Side-chain changes in a minibinder against a YhcH/YjgK/YiaL family protein

A loop phenylalanine is the most distinctive residue of this site on a YhcH/YjgK/YiaL family protein from Bacillales. Beside it run largely polar strands, with two lysines nearby. All structures and effects described here come from computational prediction, and real binding may differ.

Target sequence: MIYDKITNLDRYAFANPRLMEAVQDIQSNLREMTFATTSFTKNQITFTTSPKEEKRFEAHKKYIDIHLVLEGREYVEVSNTDCLTNLTEYDSQSDIHFGDVASEHKFTGYLENGYFLICFPEDTHLVGAHEHREVEVTKIVYKIAF

Starting binder, 85 residues: GEIPPELLADQARNLQENPNNRKQFFAQAKKEMAKVAAKGGRMSPRERRAVAYFQELQKLHDAGAEKFTPEQLDAMLEIIKVMAQ

Computed backbone of the complex, before any changes:
């Protein structure tokens, strides 16, 4: 997983060309809603956060996620798919399944404006949460075929 | 290349389930389909279908539709494919 300031994106050179096109779109066109290119999909979503105890970890086998909060903040947890238990049936139509991480081997914190979070297929993540008080979040999510 | 099927399925789910994502879609599609329609006789068959789909879907959106059929979602995905070219 990669968590950094958006202003540091020019330090990254990814071998995956579709991922690099998404990085360039973040740097130059973040607020422009194209919805899709041949390299990625891009969506702005607005939601109210849920208690972290009501959320599960999600994982993808076939795509990379990039999360960028525009308004509000969300509590996030990231771990490795090797730590997943109680897995739901894999939804191959949406490339998703869910599980639990009981291990202490995870990174946690808040994602807010000015930062990005990249989750590769091995980076299981819990997102859209809060610890104490719900907040309305607007974020952009890129999805890139791995 | 084409947009992968799993990413199209995700897109359709966002359009159906997220009202603000759908509002953004209709705002952007209005802008982009006007550019496409300005080609007139130079529009491809795919572009003509996307403009026609947009005109019908916009009527439903303006009437306050919150749920769309699978066929209507497929039409939105065709508009997205034209915007992505």
């Amino acid at each position: 997983m990669i968590y950094d300031k958006i202003t540091n994106l020019d330090r990254y050179a990814f071998a995956n060309p579709r991922l690099m096109e998404a990085v360039q779109d973040i740097q130059s066109n973040l607020r422009e809603m194209t919805f899709a290119t041949t390299s990625f999909t891009k969506n702005q979503i607005t939601f109210t956060t849920s208690p972290k105890e009501e959320k599960r970890f999600e994982a993808h086998k076939k795509y990379i996620d990039i999360h960028l909060v525009l308004e509000g903040r969300e509590y996030v947890e990231v771990s490795n798919t090797d730590c997943l238990t109680n897995l739901t049936e894999y939804d191959s139509q949406s490339d998703i399944h869910f599980g639990d991480v009981a291990s202490e081997h995870k990174f946690t914190g808040y994602l807010e404006n000015g930062y990005f979070l990249i989750c590769f297929p091995e980076d299981t993540h819990l997102v859209g949460a809060h610890e104490h008080r719900e907040v309305e979040v607007t974020k952009i999510v890129y999805k890139i075929a791995f | 290349g084409e947009i992968p099927p799993e990413l199209l399925a995700d897109q359709a789910r966002n359009l159906q389930e997220n009202p603000n994502n759908r509002k953004q879609f209709f705002a952007q599609a209005k802008k982009e389909m006007a550019k496409v329609a300005a080609k007139g006789g130079r529009m491809s068959p795919r572009e003509r279908r996307a403009v026609a789909y947009f005109q019908e879907l916009q009527k439903l959106h303006d009437a306050g539709a919150e749920k769309f059929t699978p066929e209507q979602l497929d039409a939105m995905l065709e508009i997205i494919k034209v915007m992505a070219q």

The binder's first helix lies against the target's Thr41, Tyr63 and Lys143, while its second and fourth helices meet the target's Phe35. Each trial mutates the current lead, initially this starting design, and is compared with it.

Trial 1. Binder Asp10 to Gln, Asn18 to Asp and Met83 to Phe come first. On the target, Asp10 forms a salt bridge with Lys143, Asn18 touches Ile45 and hydrogen-bonds to the Thr46 backbone, and Met83 grazes Phe35. The predicted effect is negative. Phe83 settles against Phe35, but Gln10 and Asp18 hardly reach their partners, and the lost polar bonds may outweigh the aromatic contact.

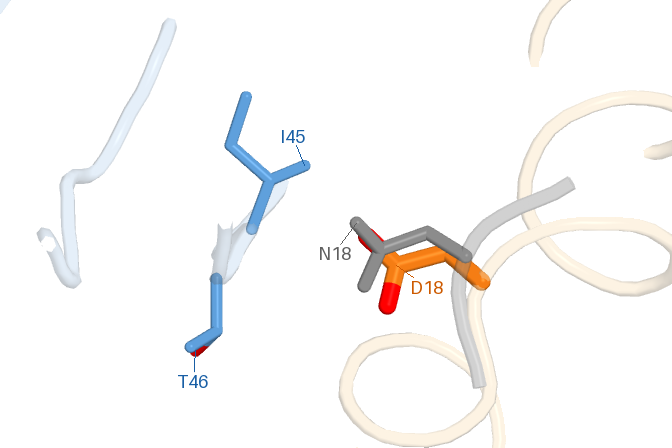
Binder Asn18 to Asp near target Ile45 and Thr46, with the old side chain gray, the new one orange and target residues blue. Throughout, dashed lines are the polar contacts of just the one model drawn; a bond that most other predictions lack is treated as absent in the text.

Trial 2. The mutations are Gly1 to Ser, Asn20 to Phe and Asn21 to Gln. Gly1 skims the target's Thr38, Asn20 hydrogen-bonds to its Thr46, and Asn21 to its Asn43 and Gln44 backbone. Computed binding goes down. Gln21 keeps the Asn43 bond and reaches Phe35, but the Gln44 and Thr46 bonds disappear, and Phe20 offers little in return, a plausible source of the decline.

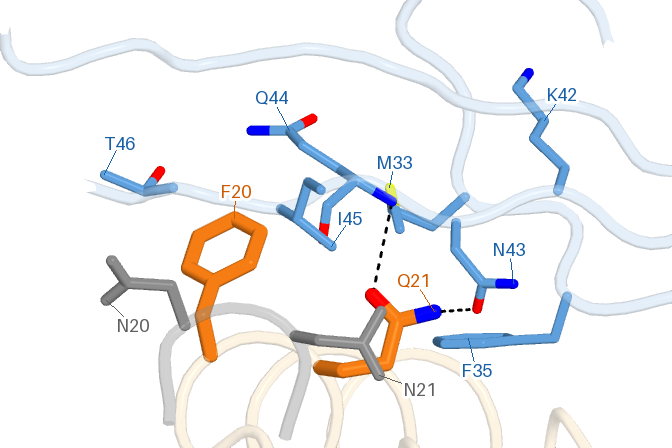
Binder Asn21 to Gln and Asn20 to Phe, with target Phe35, Asn43, Gln44 and Thr46.

Trial 3. In the first helix, Glu6 to Thr joins Leu7 to Trp and Gln11 to Val. Glu6 rests on the target's Lys62 and Asp95, Leu7 sits among its Thr41, Tyr63 and Lys143, and Gln11 hydrogen-bonds to its Asn43. The variant is predicted to bind worse and cannot be placed reliably. Tryptophan may crowd the leucine's space, and valine has no side-chain group for hydrogen bonding.

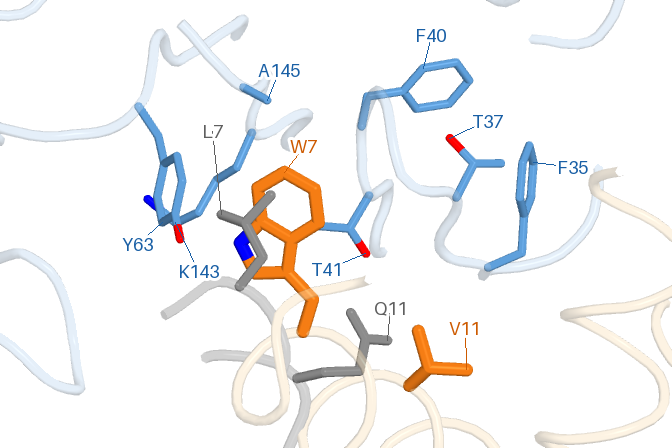
Binder Leu7 to Trp and Gln11 to Val, with target Thr41, Tyr63 and Lys143.

Trial 4. Asp10 to Ile, Asn20 to Gln and Gln28 to Met alter side chains that meet, respectively, the target's Lys143, its Thr46, and its Met33 and Phe35. The set is expected to reduce affinity, and the binding arrangement is uncertain. Isoleucine cannot pair with a lysine's charge, which may contribute.

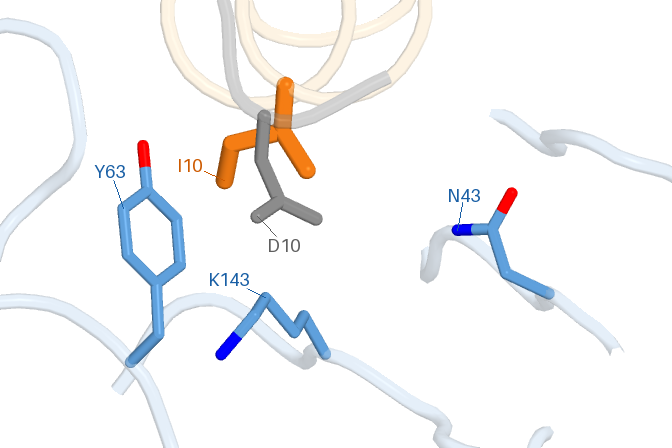
Binder Asp10 to Ile, with target Asn43, Tyr63 and Lys143.

Trial 5. Asp10 to Asn comes with Asn18 to Met and Ala84 to Leu. The original residues contact the target at Lys143, at Ile45 and Thr46, and at Ala36 and Thr37. Computed binding goes down sharply, leaving no trustworthy model of the complex. Asparagine keeps aspartate's shape without its charge, again suggesting a role for the salt bridge, although either larger replacement could also be responsible.

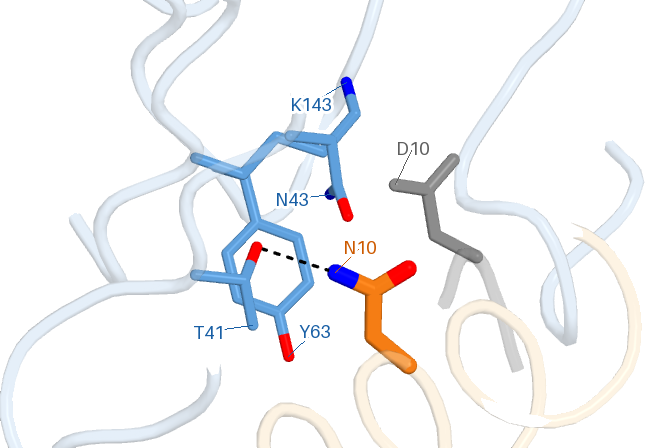
Binder Asp10 to Asn, with target Asn43, Tyr63 and Lys143.

Trial 6. Glu6 to His, Asn18 to Tyr and Gln24 to Asp are made together. On the target, Glu6 touches Lys62 and Asp95, Asn18 meets Ile45 and the Thr46 backbone, and Gln24 lies against Met33 and Gln44. The modelled interface improves greatly, and this variant becomes the current lead. His6 adds a hydrogen bond to the Lys62 backbone, Tyr18 rests on Ile45, and Asp24 makes only light contact. The binder's Asn20 now bonds to the backbone of target Gln44 and Thr46. These backbone bonds, and the removal of an acid beside Asp95, may help, but no mutation can be credited alone.

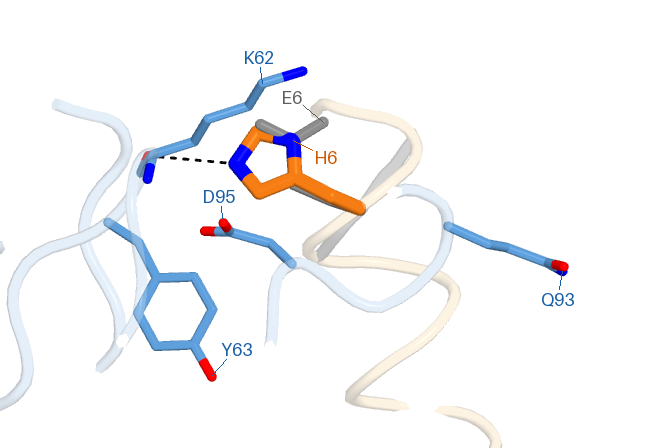
Binder Glu6 to His, with target Lys62, Tyr63 and Asp95.

Trial 7. Arg13 to Glu reverses a positive charge close to the target's Lys143, while Phe25 to Trp enlarges a ring lying on its Phe35. The predicted effect is strongly negative. Glu13 merely brushes target Ser94, Trp25 still meets Phe35, and binder Ile3 leaves target Ala36. These contacts do not explain so large a drop.

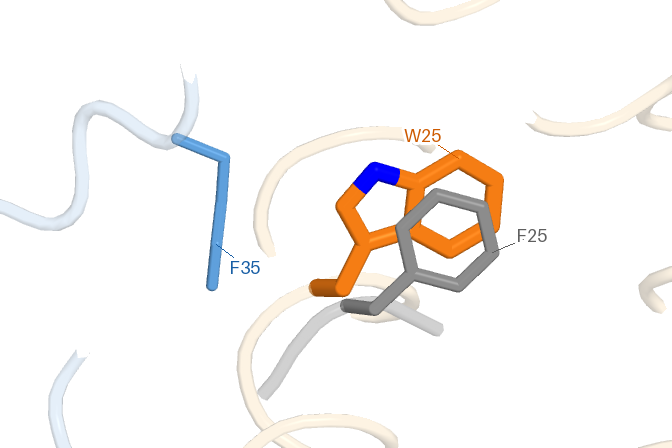
Binder Phe25 to Trp, with target Phe35.

Trial 8. Asn20 to His and Asn21 to Phe replace residues that hydrogen-bond along the target strand from Asn43 to Thr46. The pair is expected to enhance affinity and is carried into the current lead. His20 lies on Thr46, and Phe21 fits against the target's Phe35, Asn43 and Ile45. Binder Gln11 gains contact with target Thr41 and a bond to the Phe35 backbone, while binder Asn14 bonds to Asn43. The phenyl ring probably covers nonpolar surface while its neighbours take over the hydrogen bonding.

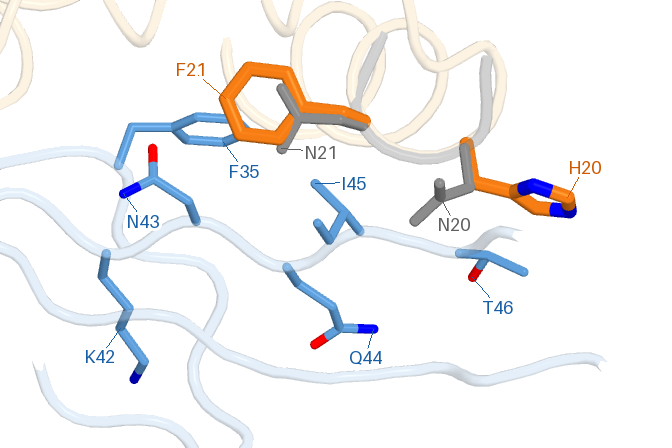
Binder Asn21 to Phe and Asn20 to His, with target Phe35, Asn43, Ile45 and Thr46.

Trial 9. Next are Leu7 to Tyr, Asp24 to Glu and Met83 to Gln. Leu7 nestles among the target's Thr41, Tyr63 and Lys143, Asp24 now rests on its Met33, and Met83 grazes its Phe35. The design is predicted to bind much worse, with no dependable placement. As in trial 3, an aromatic ring may be too bulky at position 7.

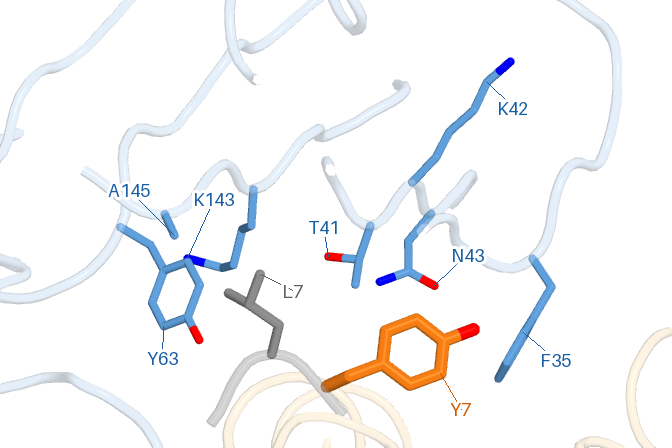
Binder Leu7 to Tyr, with target Thr41, Tyr63 and Lys143.

Trial 10. Gln11 to Asn and Gln28 to Asn each shorten a side chain by one carbon. Gln11 bridges the target's Phe35 backbone and Asn43, and Gln28 leans on its Met33 and Phe35. Computed binding goes down steeply, and the docking is unresolved. The shorter amides presumably fall short of one or both sets of partners.

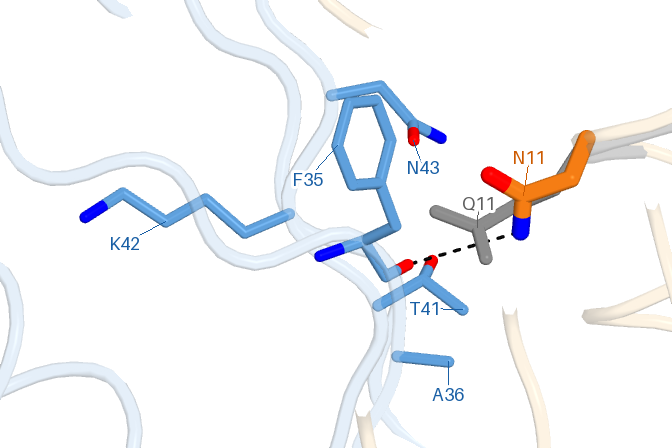
Binder Gln11 to Asn, with target Phe35, Thr41 and Asn43.

Trial 11. Gly1 to Asn changes a residue at the fringe of target Thr38, and Phe21 to Thr changes the ring set against target Phe35, Asn43 and Ile45. The modelled interface deteriorates markedly. Asn1 stays peripheral, while Thr21 loses Phe35 and only skims the strand. Binder Asn14 also loses its Asn43 bond. Despite a few new contacts elsewhere, removal of the ring is the likelier cause.

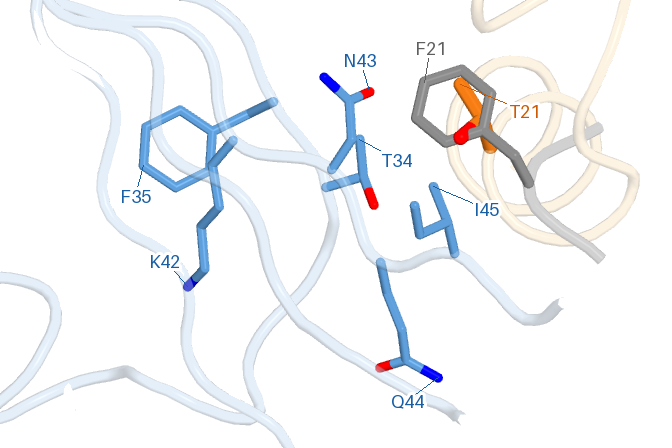
Binder Phe21 to Thr, with target Phe35, Asn43 and Ile45.

Trial 12. Gln11 to Glu and Asn14 to Gly both affect hydrogen-bond partners of the target's Asn43. They are expected to reduce affinity greatly, and no convincing complex emerges. Glutamate lacks glutamine's hydrogen-bond donor, and glycine removes a side chain and may loosen the helix.

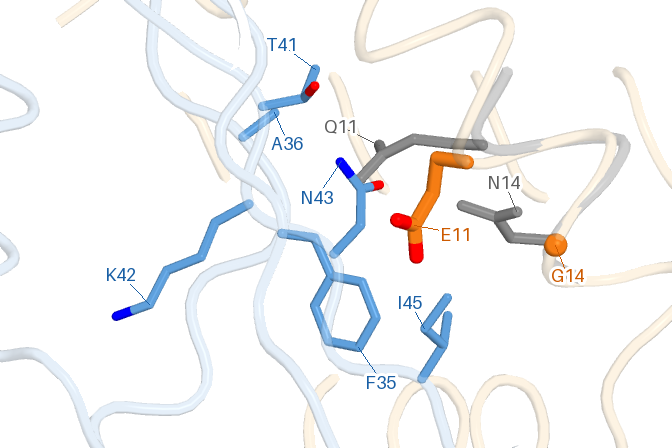
Binder Gln11 to Glu and Asn14 to Gly, laid onto the earlier design's pose, with target Phe35, Thr41 and Asn43.

Trial 13. His20 to Phe and Gln28 to Met put nonpolar side chains where histidine touches the target's Thr46 and glutamine its Met33 and Phe35. This variant is predicted to bind worse. Both replacements keep the same partners, so the contacts leave the decline unexplained.

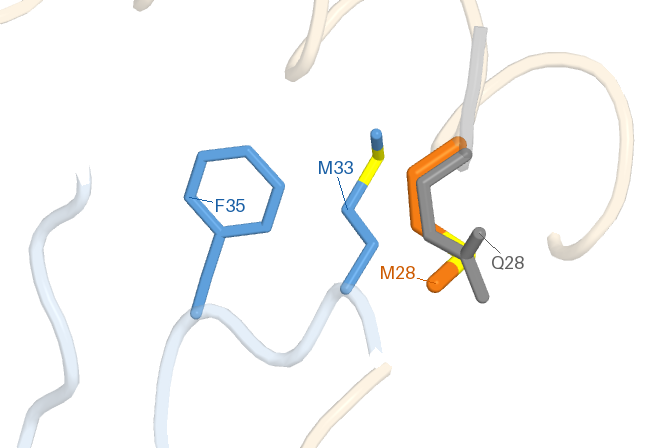
Binder Gln28 to Met, with target Met33 and Phe35.

Trial 14. Glu2 to Arg accompanies Gln11 to Glu and Asn14 to Pro. Glu2 scarcely meets the target's Thr38, whereas Gln11 and Asn14 both bond to its Asn43. The predicted effect is heavily negative, with the binder's position in doubt. Proline may distort the first helix, compounding the loss of both amides.

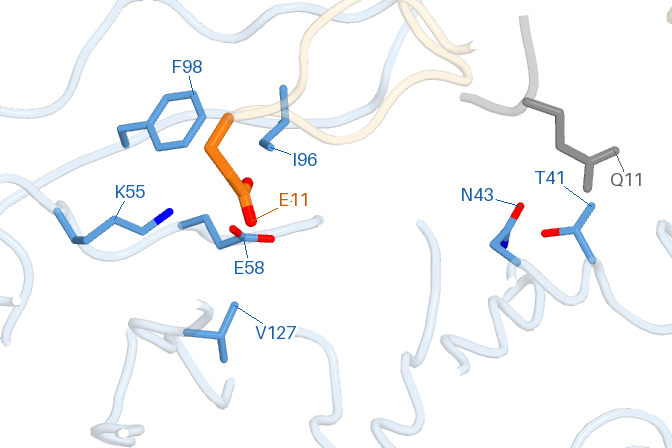
Binder Gln11 to Glu, laid onto the earlier design's pose, with target Thr41 and Asn43.

Trial 15. Gln11 to Ile and Phe21 to Ser replace side chains that both contact the target's Phe35 and Asn43. Computed binding goes far down, and the model settles on no reliable arrangement. Isoleucine cannot make the amide's bonds, and serine, like threonine earlier, is probably too small to stand in for the ring.

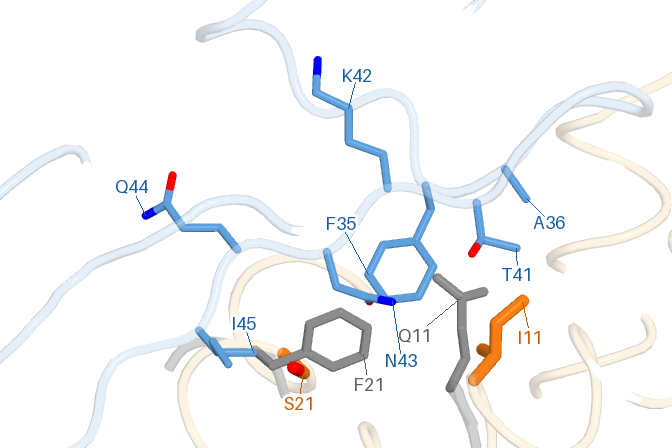
Binder Gln11 to Ile and Phe21 to Ser, with target Phe35, Asn43 and Ile45.

Trial 16. The mutations are His6 to Arg, Asp10 to Trp and Gln11 to Arg. On the target, His6 meets Lys62, Tyr63 and Asp95, Asp10 pairs with Lys143, and Gln11 bonds to the Phe35 backbone and Asn43. The modelled interface deteriorates severely, and its geometry is uncertain. Bulk and positive charge near the target's lysines, with the salt bridge gone, are plausible reasons.

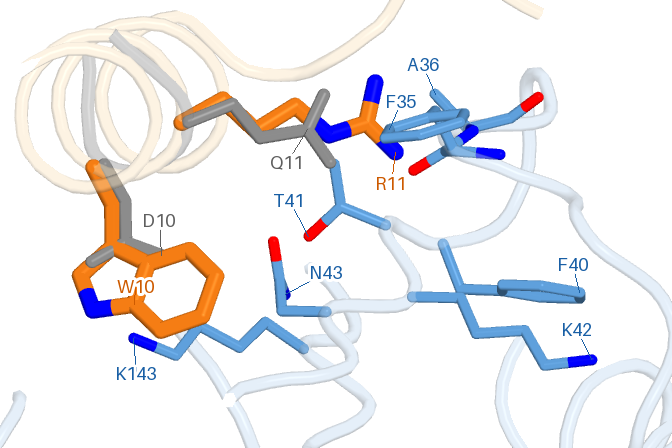
Binder Gln11 to Arg and Asp10 to Trp, laid onto the earlier design's pose, with target Phe35, Asn43 and Lys143.

The best design is that of trial 8, carrying Glu6 to His, Asn18 to Tyr, Asn20 to His, Asn21 to Phe and Gln24 to Asp. It is predicted to bind far better than the start, with a confidently modelled interface.

Final sequence: GEIPPHLLADQARNLQEYPHFRKDFFAQAKKEMAKVAAKGGRMSPRERRAVAYFQELQKLHDAGAEKFTPEQLDAMLEIIKVMAQ

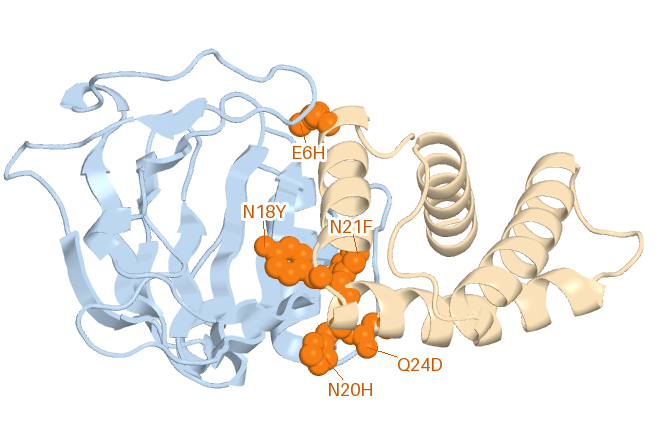
The whole final complex, with the target pale blue, the binder pale orange and side chains that differ from the start as orange spheres.

The predictions favor a binder that surrounds the target's Phe35 and Ile45 with aromatic rings: phenylalanine at positions 21 and 25 and tyrosine at 18. The target's Asn43 suits amides, with Asn14 beside a Gln11 long enough to reach the Phe35 backbone as well. Its Lys143 appears to want an acid at binder position 10 and a side chain of leucine's size at 7. Histidines at 6 and 20 suit the edges, by target Lys62 and Thr46.

Because mutations always came in groups, these assignments are inferences. The predictions argue against replacing Gln11, removing the charge of Asp10, putting large rings at 7 or shrinking Phe21. Added hydrophobicity is no general remedy, since variants with Phe20 or Met28 are also predicted to bind worse.